The target is the archaeal small ribosomal subunit protein eS17.

Target sequence: MKDMGRIRPTYIKRVSIELINKYPQAFNKDFDNNKEMVATLTDVQTVPMRNKIAGYITRYLSHPEA

Starting nanobody, numbered sequentially along its chain: EVQLVESGGGLVQPGRSLTLSCAASGFLDETRPMGWYRQAPGKQRELVAAIVKRRLLYADSVKGRFTISRDNAKNSIYLQMNSLRPEDTALYYCARGPLIGSDEYDVWGQGTQVTVSS

The predicted pose of the binder on its target:
């Protein structure tokens, strides 16, 4: 695994959209729910990366036109 | 490698119940997402219910009527379908999803037909 701070926008976006597409019922506008589901549905091991993915999902669902 | 075989589909009248079974051959890691999907003719396949570790997920259209469960001793996943409606008519698939970010493939069963009609 490389410096996770440098891979943020593309990797985070791709994983987040894949999660929403495969498991739309798992996610909502609650960050804590999304954090738990990211930990359960991905192979991402680090807390900071899981939090970034969950944050992206939370914002994405709050603005579905994006 | 794992193979999934669904059973329990059939023709039933509205308001009745049906239980679908999905038997896995081979190792089924209980940490993997397992789910039931359905596809009616001319429509997109949709997730009906999923079990991910201890979390149960349901489509809004089936909440309160369908229950997903797992029996690890029998290496099987079940879908109890109560209060069936004509709009529940579809080909139902059992599937094991990969963890996102892993190299694993989705695994799908052949499907079992559920028809709800008078």
């Amino acid at each position: 695994m490389k410096d996770m701070g440098r891979i943020r926008p593309t990797y985070i976006k791709r994983v987040s959209i894949e999660l929403i597409n495969k498991y739309p019922q798992a996610f909502n506008k609650d960050f804590d729910n999304n954090k738990e589901m990211v930990a359960t549905l991905t192979d991402v091991q680090t807390v900071p990366m899981r939090n970034k993915i969950a944050g992206y999902i939370t914002r994405y669902l709050s603005h579905p036109e994006a | 490698e794992v193979q999934l075989v669904e059973s329990g589909g059939g023709l039933v009248q509205p308001g009745r119940s049906l239980t679908l079974s999905c038997a896995a051959s081979g190792f089924l890691d209980e940490t993997r997402p397992m789910g039931w999907y359905r596809q009616a003719p001319g429509k997109q396949r949709e997730l009906v219910a999923a079990i991910v570790k201890r979390r149960l997920l349901y489509a809004d259209s089936v909440k309160g009527r369908f229950t997903i469960s797992r029996d690890n001793a029998k290496n099987s996943i079940y879908l109890q379908m109560n209060s069936l409606r004509p709009e529940d008519t579809a080909l139902y698939y059992c599937a094991r999803g990969p963890l996102i970010g892993s190299d694993e493939y989705d695994v799908w069963g052949q499907g079992t037909q559920v028809t709800v009609s008078s």

All structures and binding effects described here were predicted by computer, and none was measured in a laboratory.

## Step 1: R55F+I100V

In the binder's CDR2 loop, R55 formed a salt bridge with target E36, hydrogen-bonded to N33 and touched M37. In CDR3, I100 rested against target E18, L19, K22 and T42, with backbone hydrogen bonds to L41 and D43.

The variant was predicted to bind far better and became the best design so far. F55 lay against target E36, M37 and T40, while binder R54 took over the salt bridge. V100 kept the backbone bonds and the E18 and L19 contacts. Elsewhere, binder L99 reached target D43, while binder K53 and D106 lost target T40 and K22, respectively. A flat ring may suit the helix surface, or valine may fit more comfortably, but neither mutation was tested alone.

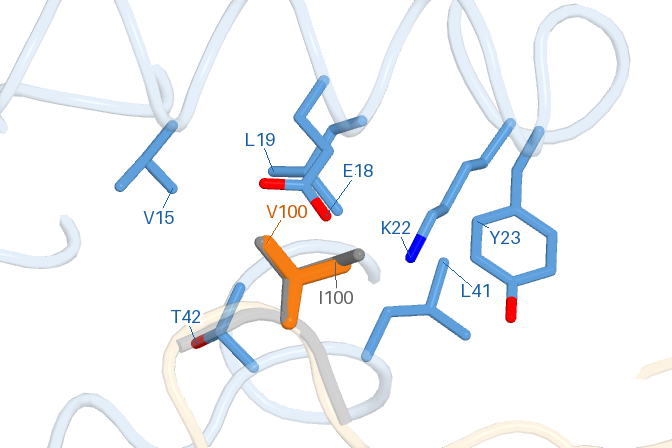
I100V, with the old side chain gray, the new one orange and target residues, including E18, L19 and L41, blue. Only one of the repeated predictions is pictured each time, with dashes for its possible hydrogen bonds; the discussion ignores those that don't recur across predictions.

## Step 2: F55Y+Y58F+L99T

Binder F55 covered target E36, M37 and T40, binder Y58 grazed target Q25, and binder L99 lay along target L41, T42 and D43.

Predicted binding was far worse, and the variant could not be placed reliably on the target. Short, polar threonine may have lost leucine's packing, though the other mutations could have contributed.

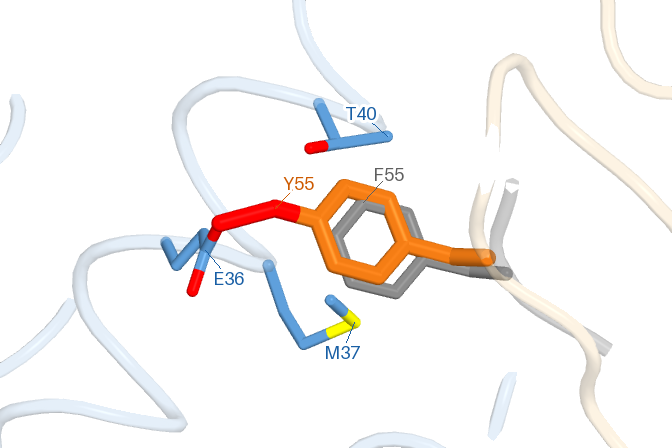
F55Y beside target E36, M37 and T40.

## Step 3: F55E+A59G+V100Y

This step replaced the binder's ring beside target E36, its valine against target E18 and L19, and its A59, which only brushed target Q25.

The combination was predicted to be strongly deleterious, with no dependable binding geometry. Glutamate might be repelled by target E36, and tyrosine might be too large to let the two backbones meet.

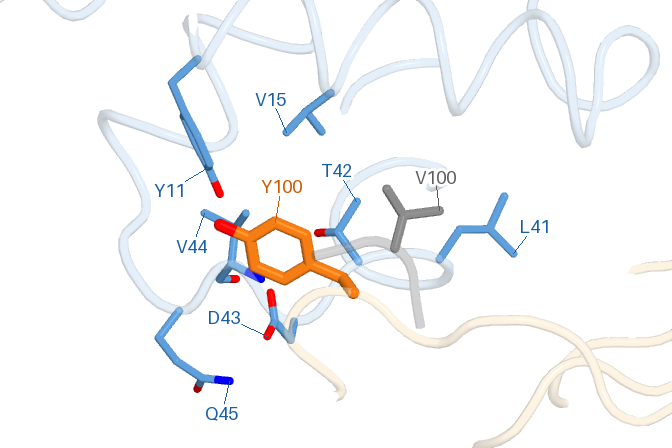
V100Y laid onto the earlier design's pose, near target Y11, V15, L41 and D43.

## Step 4: L57I+V100P

Binder L57 touched target Y23 and A26, while V100 paired its backbone with that of target L41 and D43.

This variant was predicted to bind far worse, and its placement was uncertain. Proline has no backbone NH to donate, so disrupted pairing is a plausible cause.

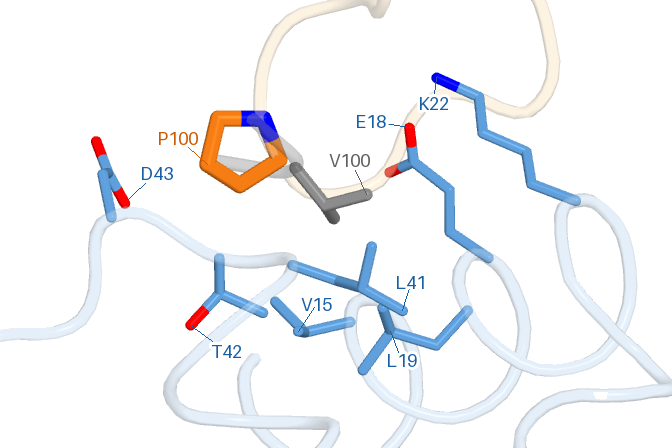
V100P laid onto the earlier design's pose, with target L19, L41 and D43.

## Step 5: L57M+S102N

Binder L57 sat against target Y23 and A26, and binder S102 met target D43 through packing and a backbone hydrogen bond.

The pair was predicted to be highly deleterious and gave no trustworthy model of the complex. Flexible methionine may pack less snugly, or asparagine may crowd the target loop.

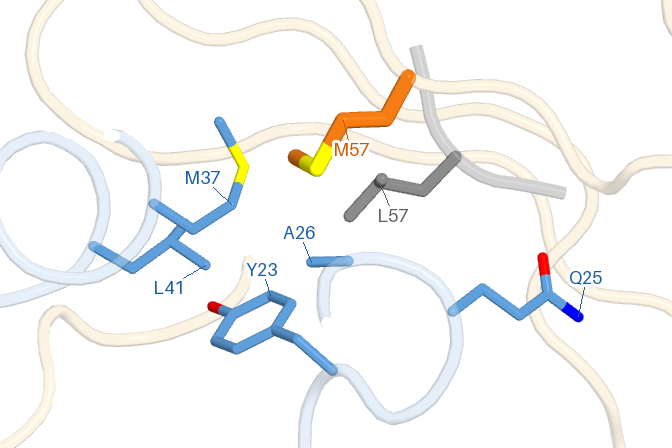
L57M near target Y23, Q25 and A26.

## Step 6: F55R+L99M

Binder F55, against target E36, M37 and T40, reverted to arginine, while L99, along target L41 to D43, became methionine.

The mutant was predicted to bind much worse, leaving its contacts unresolved. Removing the ring may have undone part of step 1, and methionine may be a poor substitute for branched leucine.

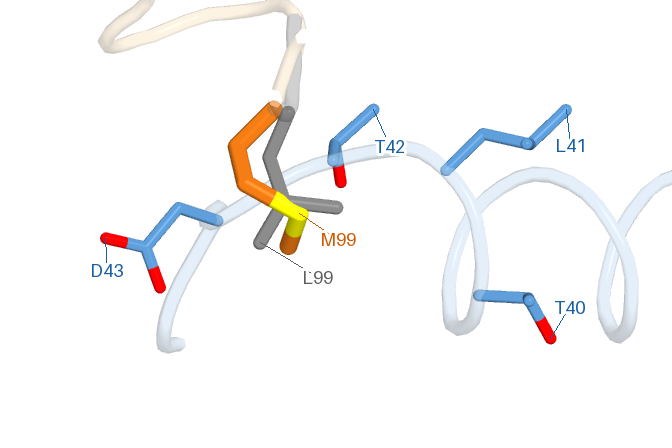
L99M beside target T40, L41, T42 and D43.

## Step 7: F55Y+L57I+P98A

Binder F55 contacted target E36, M37 and T40, and binder L57 contacted target Y23 and A26. In CDR3, P98 scarcely reached target Y23.

These mutations were predicted to be beneficial together, and all were carried forward. Y55 kept the ring's packing and added a hydrogen bond to target E36, I57 touched target Q25 and A26, and A98 made a backbone hydrogen bond to target K22. Binder L47 also met target Y23, and binder D106 regained its salt bridge with target K22. The added polar contacts could explain the gain, but this step alone could not say which mattered.

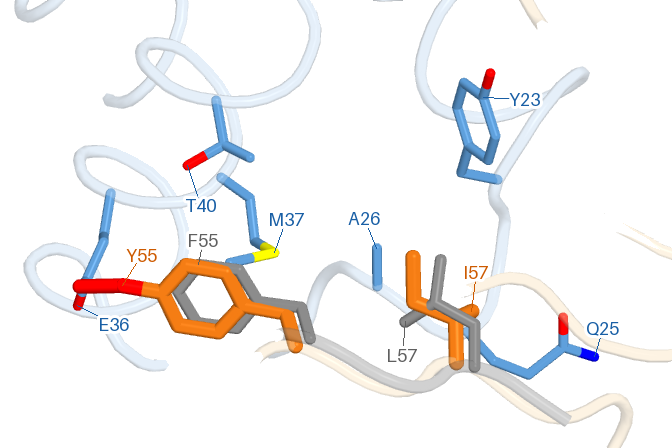
F55Y+L57I with target Q25, A26, E36, M37 and T40.

## Step 8: Y55F+I57L+G97E

Binder Y55, hydrogen-bonded to target E36, and I57, against target Q25 and A26, both reverted. Binder G97 had only marginal contact with target K22 and Y23.

The change was predicted to be neutral and was not kept. E97 formed a salt bridge with target K22 and a hydrogen bond to Y23. However, the hydrogen bonds from binder positions 55 and 98 disappeared, as did binder L47's contact with target Y23, so gains and losses may have cancelled.

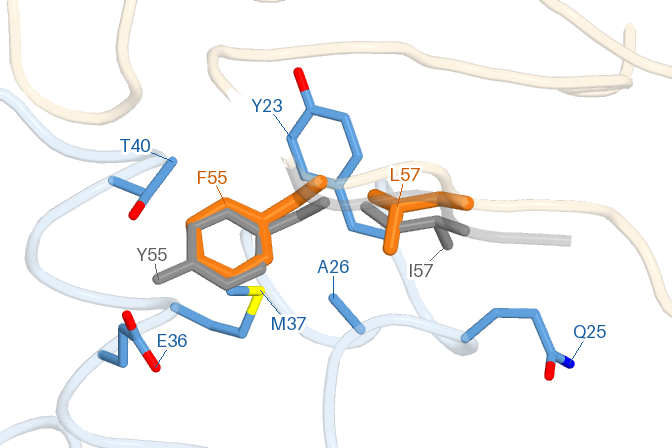
Y55F+I57L near target Y23, A26, E36 and M37.

## Step 9: Y55F+I57L

The same reversions, facing target E36 and A26 respectively, were made with binder G97 left in place.

Predicted binding was about the same, so the step 7 design remained the best so far. F55 packed as tyrosine had, without the hydrogen bond, and L57 touched target A26. This variant differed from the step 1 design only by P98A, which suggests that P98A supplied most of the gain in step 7.

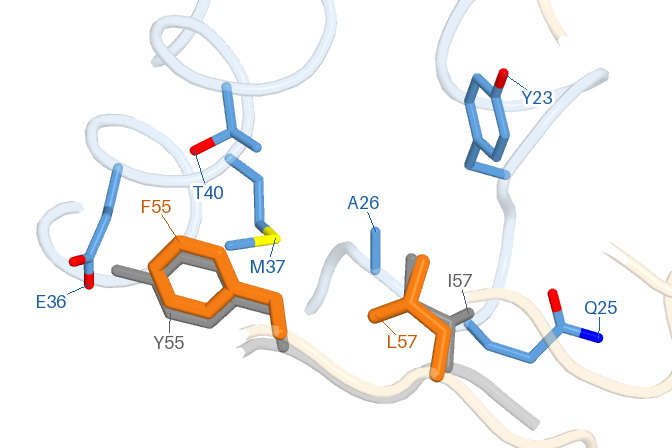
Y55F+I57L with target Q25, A26, E36 and T40.

## Step 10: G101H+S102N

Both binder residues faced target D43: G101 touched it faintly, while S102 leaned on it and made a backbone hydrogen bond.

The variant was predicted to bind far worse. H101 packed against and hydrogen-bonded to target Y11 and D43, but N102 nearly lost D43. New contacts need not repay lost ones, and the loop may have depended on serine's fit or glycine's flexibility.

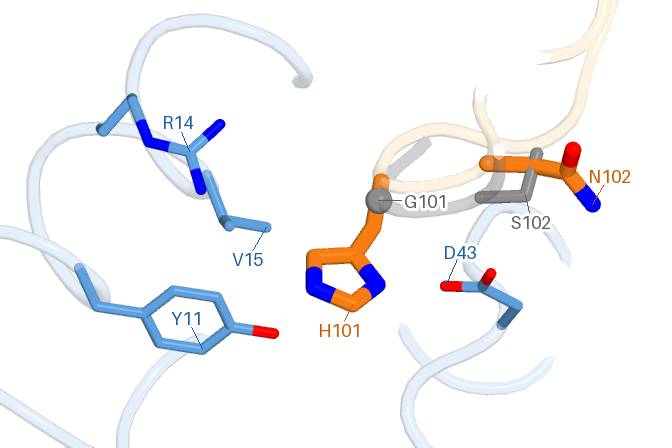
G101H+S102N near target Y11, R14, V15 and D43.

## Step 11: A59I+L99A

Binder A59 skimmed target Q25, whereas binder L99 rested on target L41, T42 and D43.

These mutations were predicted to be strongly deleterious, and no convincing complex emerged. Alanine probably left the target loop uncovered, although added bulk at binder position 59 could also have hurt.

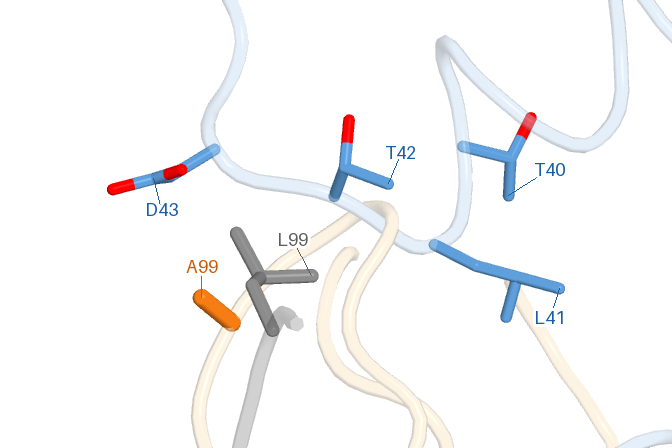
L99A laid onto the earlier design's pose, beside target T40 to D43.

## Step 12: P33W+V100Y

In the binder's CDR1, P33 lay against target Y23 and L41. Binder V100 touched target E18 and L19 beside the paired backbones.

The pair was predicted to bind much worse, with no reliable orientation. Large aromatic rings may have held the surfaces apart, consistent with the earlier variant containing V100Y.

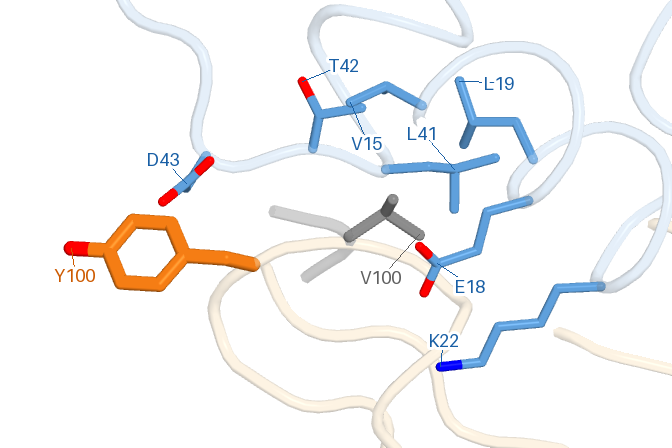
V100Y laid onto the earlier design's pose, among target E18, L19, K22 and L41.

## Step 13: V100A+S102D

Binder V100 contacted the target helix at E18 and L19, and binder S102 contacted the target loop at D43.

The predicted effect was strongly deleterious. A100 kept its backbone bonds and target L19 but lost E18, while D102 placed a negative charge beside target D43. Reduced packing and charge repulsion are both likely contributors.

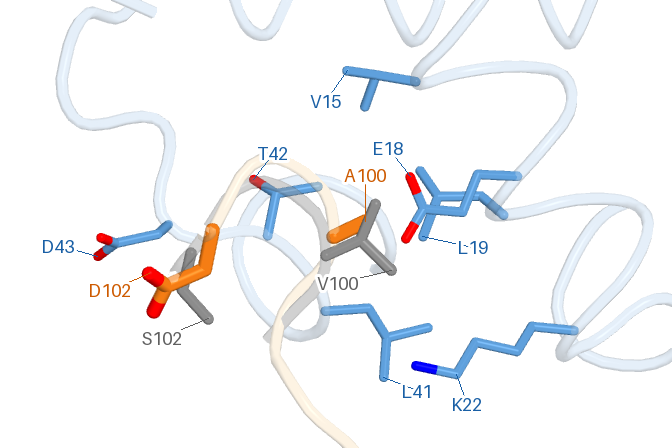
V100A+S102D with target E18, L19, L41 and D43.

## Step 14: G97E+A98P

Binder G97 hardly touched target K22 and Y23, while binder A98 made a backbone hydrogen bond to target K22.

This variant was predicted to bind better and became the best design so far. E97 formed a salt bridge with target K22, which P98 only grazed, and binder V100 reached target T42. Binder D106, P33 and L47 lost their contacts with target K22, L41 and Y23, respectively. G97E had shown no benefit beside alanine in step 8, so proline may help by stiffening the loop around the glutamate. The contacts alone do not settle this.

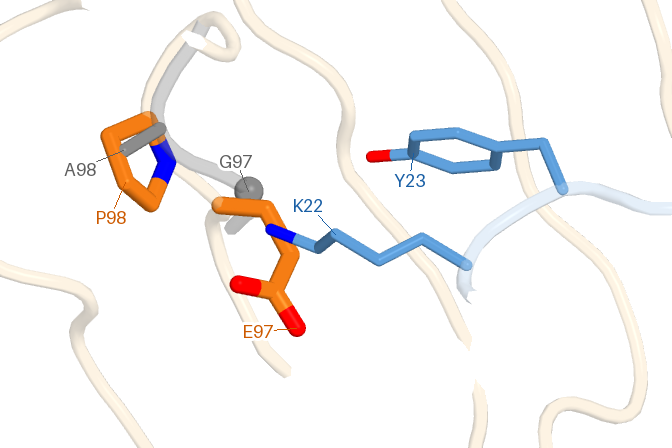
G97E+A98P beside target K22 and Y23.

## Step 15: V52H+G101K

Binder V52 sat against target T40, and binder G101 made slight contact with target D43.

Binding was predicted to be far worse, and the new contacts could not be assigned. Although lysine could in principle pair with aspartate, either position may lack room for a larger, polar side chain.

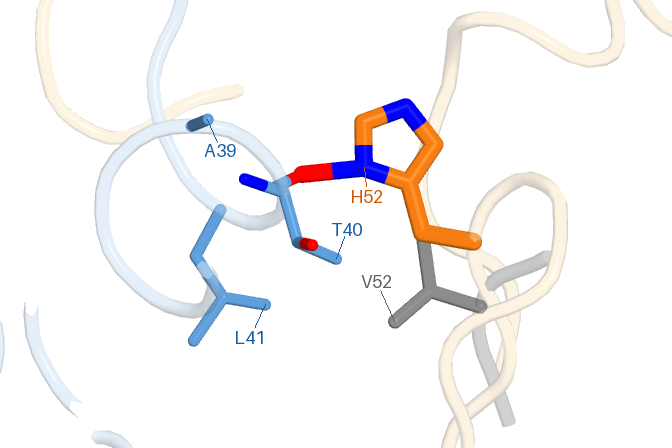
V52H near target A39, T40 and L41.

## Step 16: P33Q+R54E+Y58N

Binder P33 touched target Y23, binder R54 formed a salt bridge with target E36, and binder Y58 just reached target Q25.

The combination was predicted to be highly deleterious, without a credible bound arrangement. Charge reversal beside target E36 is a plausible cause, though losing the proline or tyrosine could also have reshaped the binder.

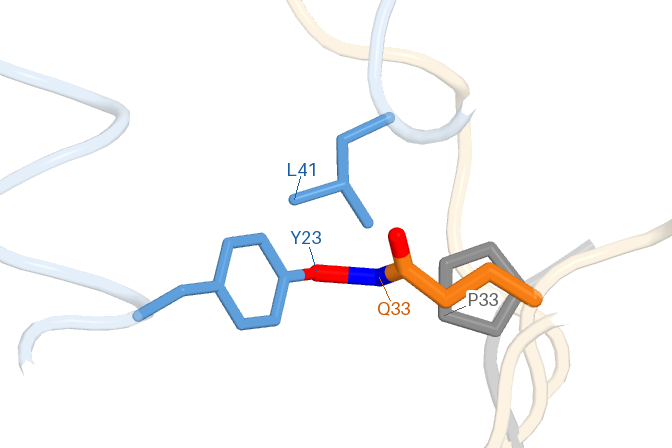
P33Q beside target Y23 and L41.

## What the predictions favor

The best design overall came from step 14. It carried R55Y+L57I+G97E+I100V and was predicted to bind far better than the start, with moderate confidence in the modelled interface.

Final sequence: EVQLVESGGGLVQPGRSLTLSCAASGFLDETRPMGWYRQAPGKQRELVAAIVKRYLIYADSVKGRFTISRDNAKNSIYLQMNSLRPEDTALYYCAREPLVGSDEYDVWGQGTQVTVSS

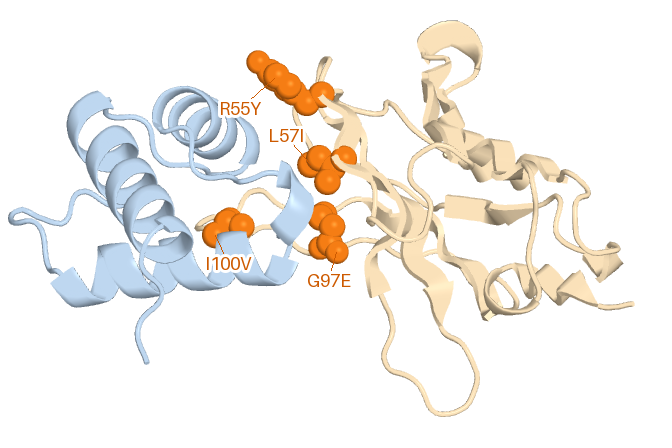
The final complex, with the target pale blue, the binder pale orange and side chains that differ from the start as orange spheres.

The predictions favor a CDR3 that pairs its backbone with target L41 and D43. Around that pairing, they favor leucine at binder position 99, compact, branched valine at 100 against target E18 and L19, and small G101 and S102. An acidic partner for target K22 also appears useful, best supplied here by binder E97 beside P98.

In CDR2, they favor an aromatic ring at 55 over target E36, M37 and T40, a positive charge at 54 beside target E36, and leucine or isoleucine at 57 against target A26. Binder P33 and V52 complete the interface with compact contacts to target Y23 and T40.

Because mutations came in groups, the cautions are inferences. The predictions disfavor acidic residues facing target E36 or D43, larger side chains at binder positions 33, 52, 101 and 102, replacement of binder L99, and proline, alanine or tyrosine at binder position 100.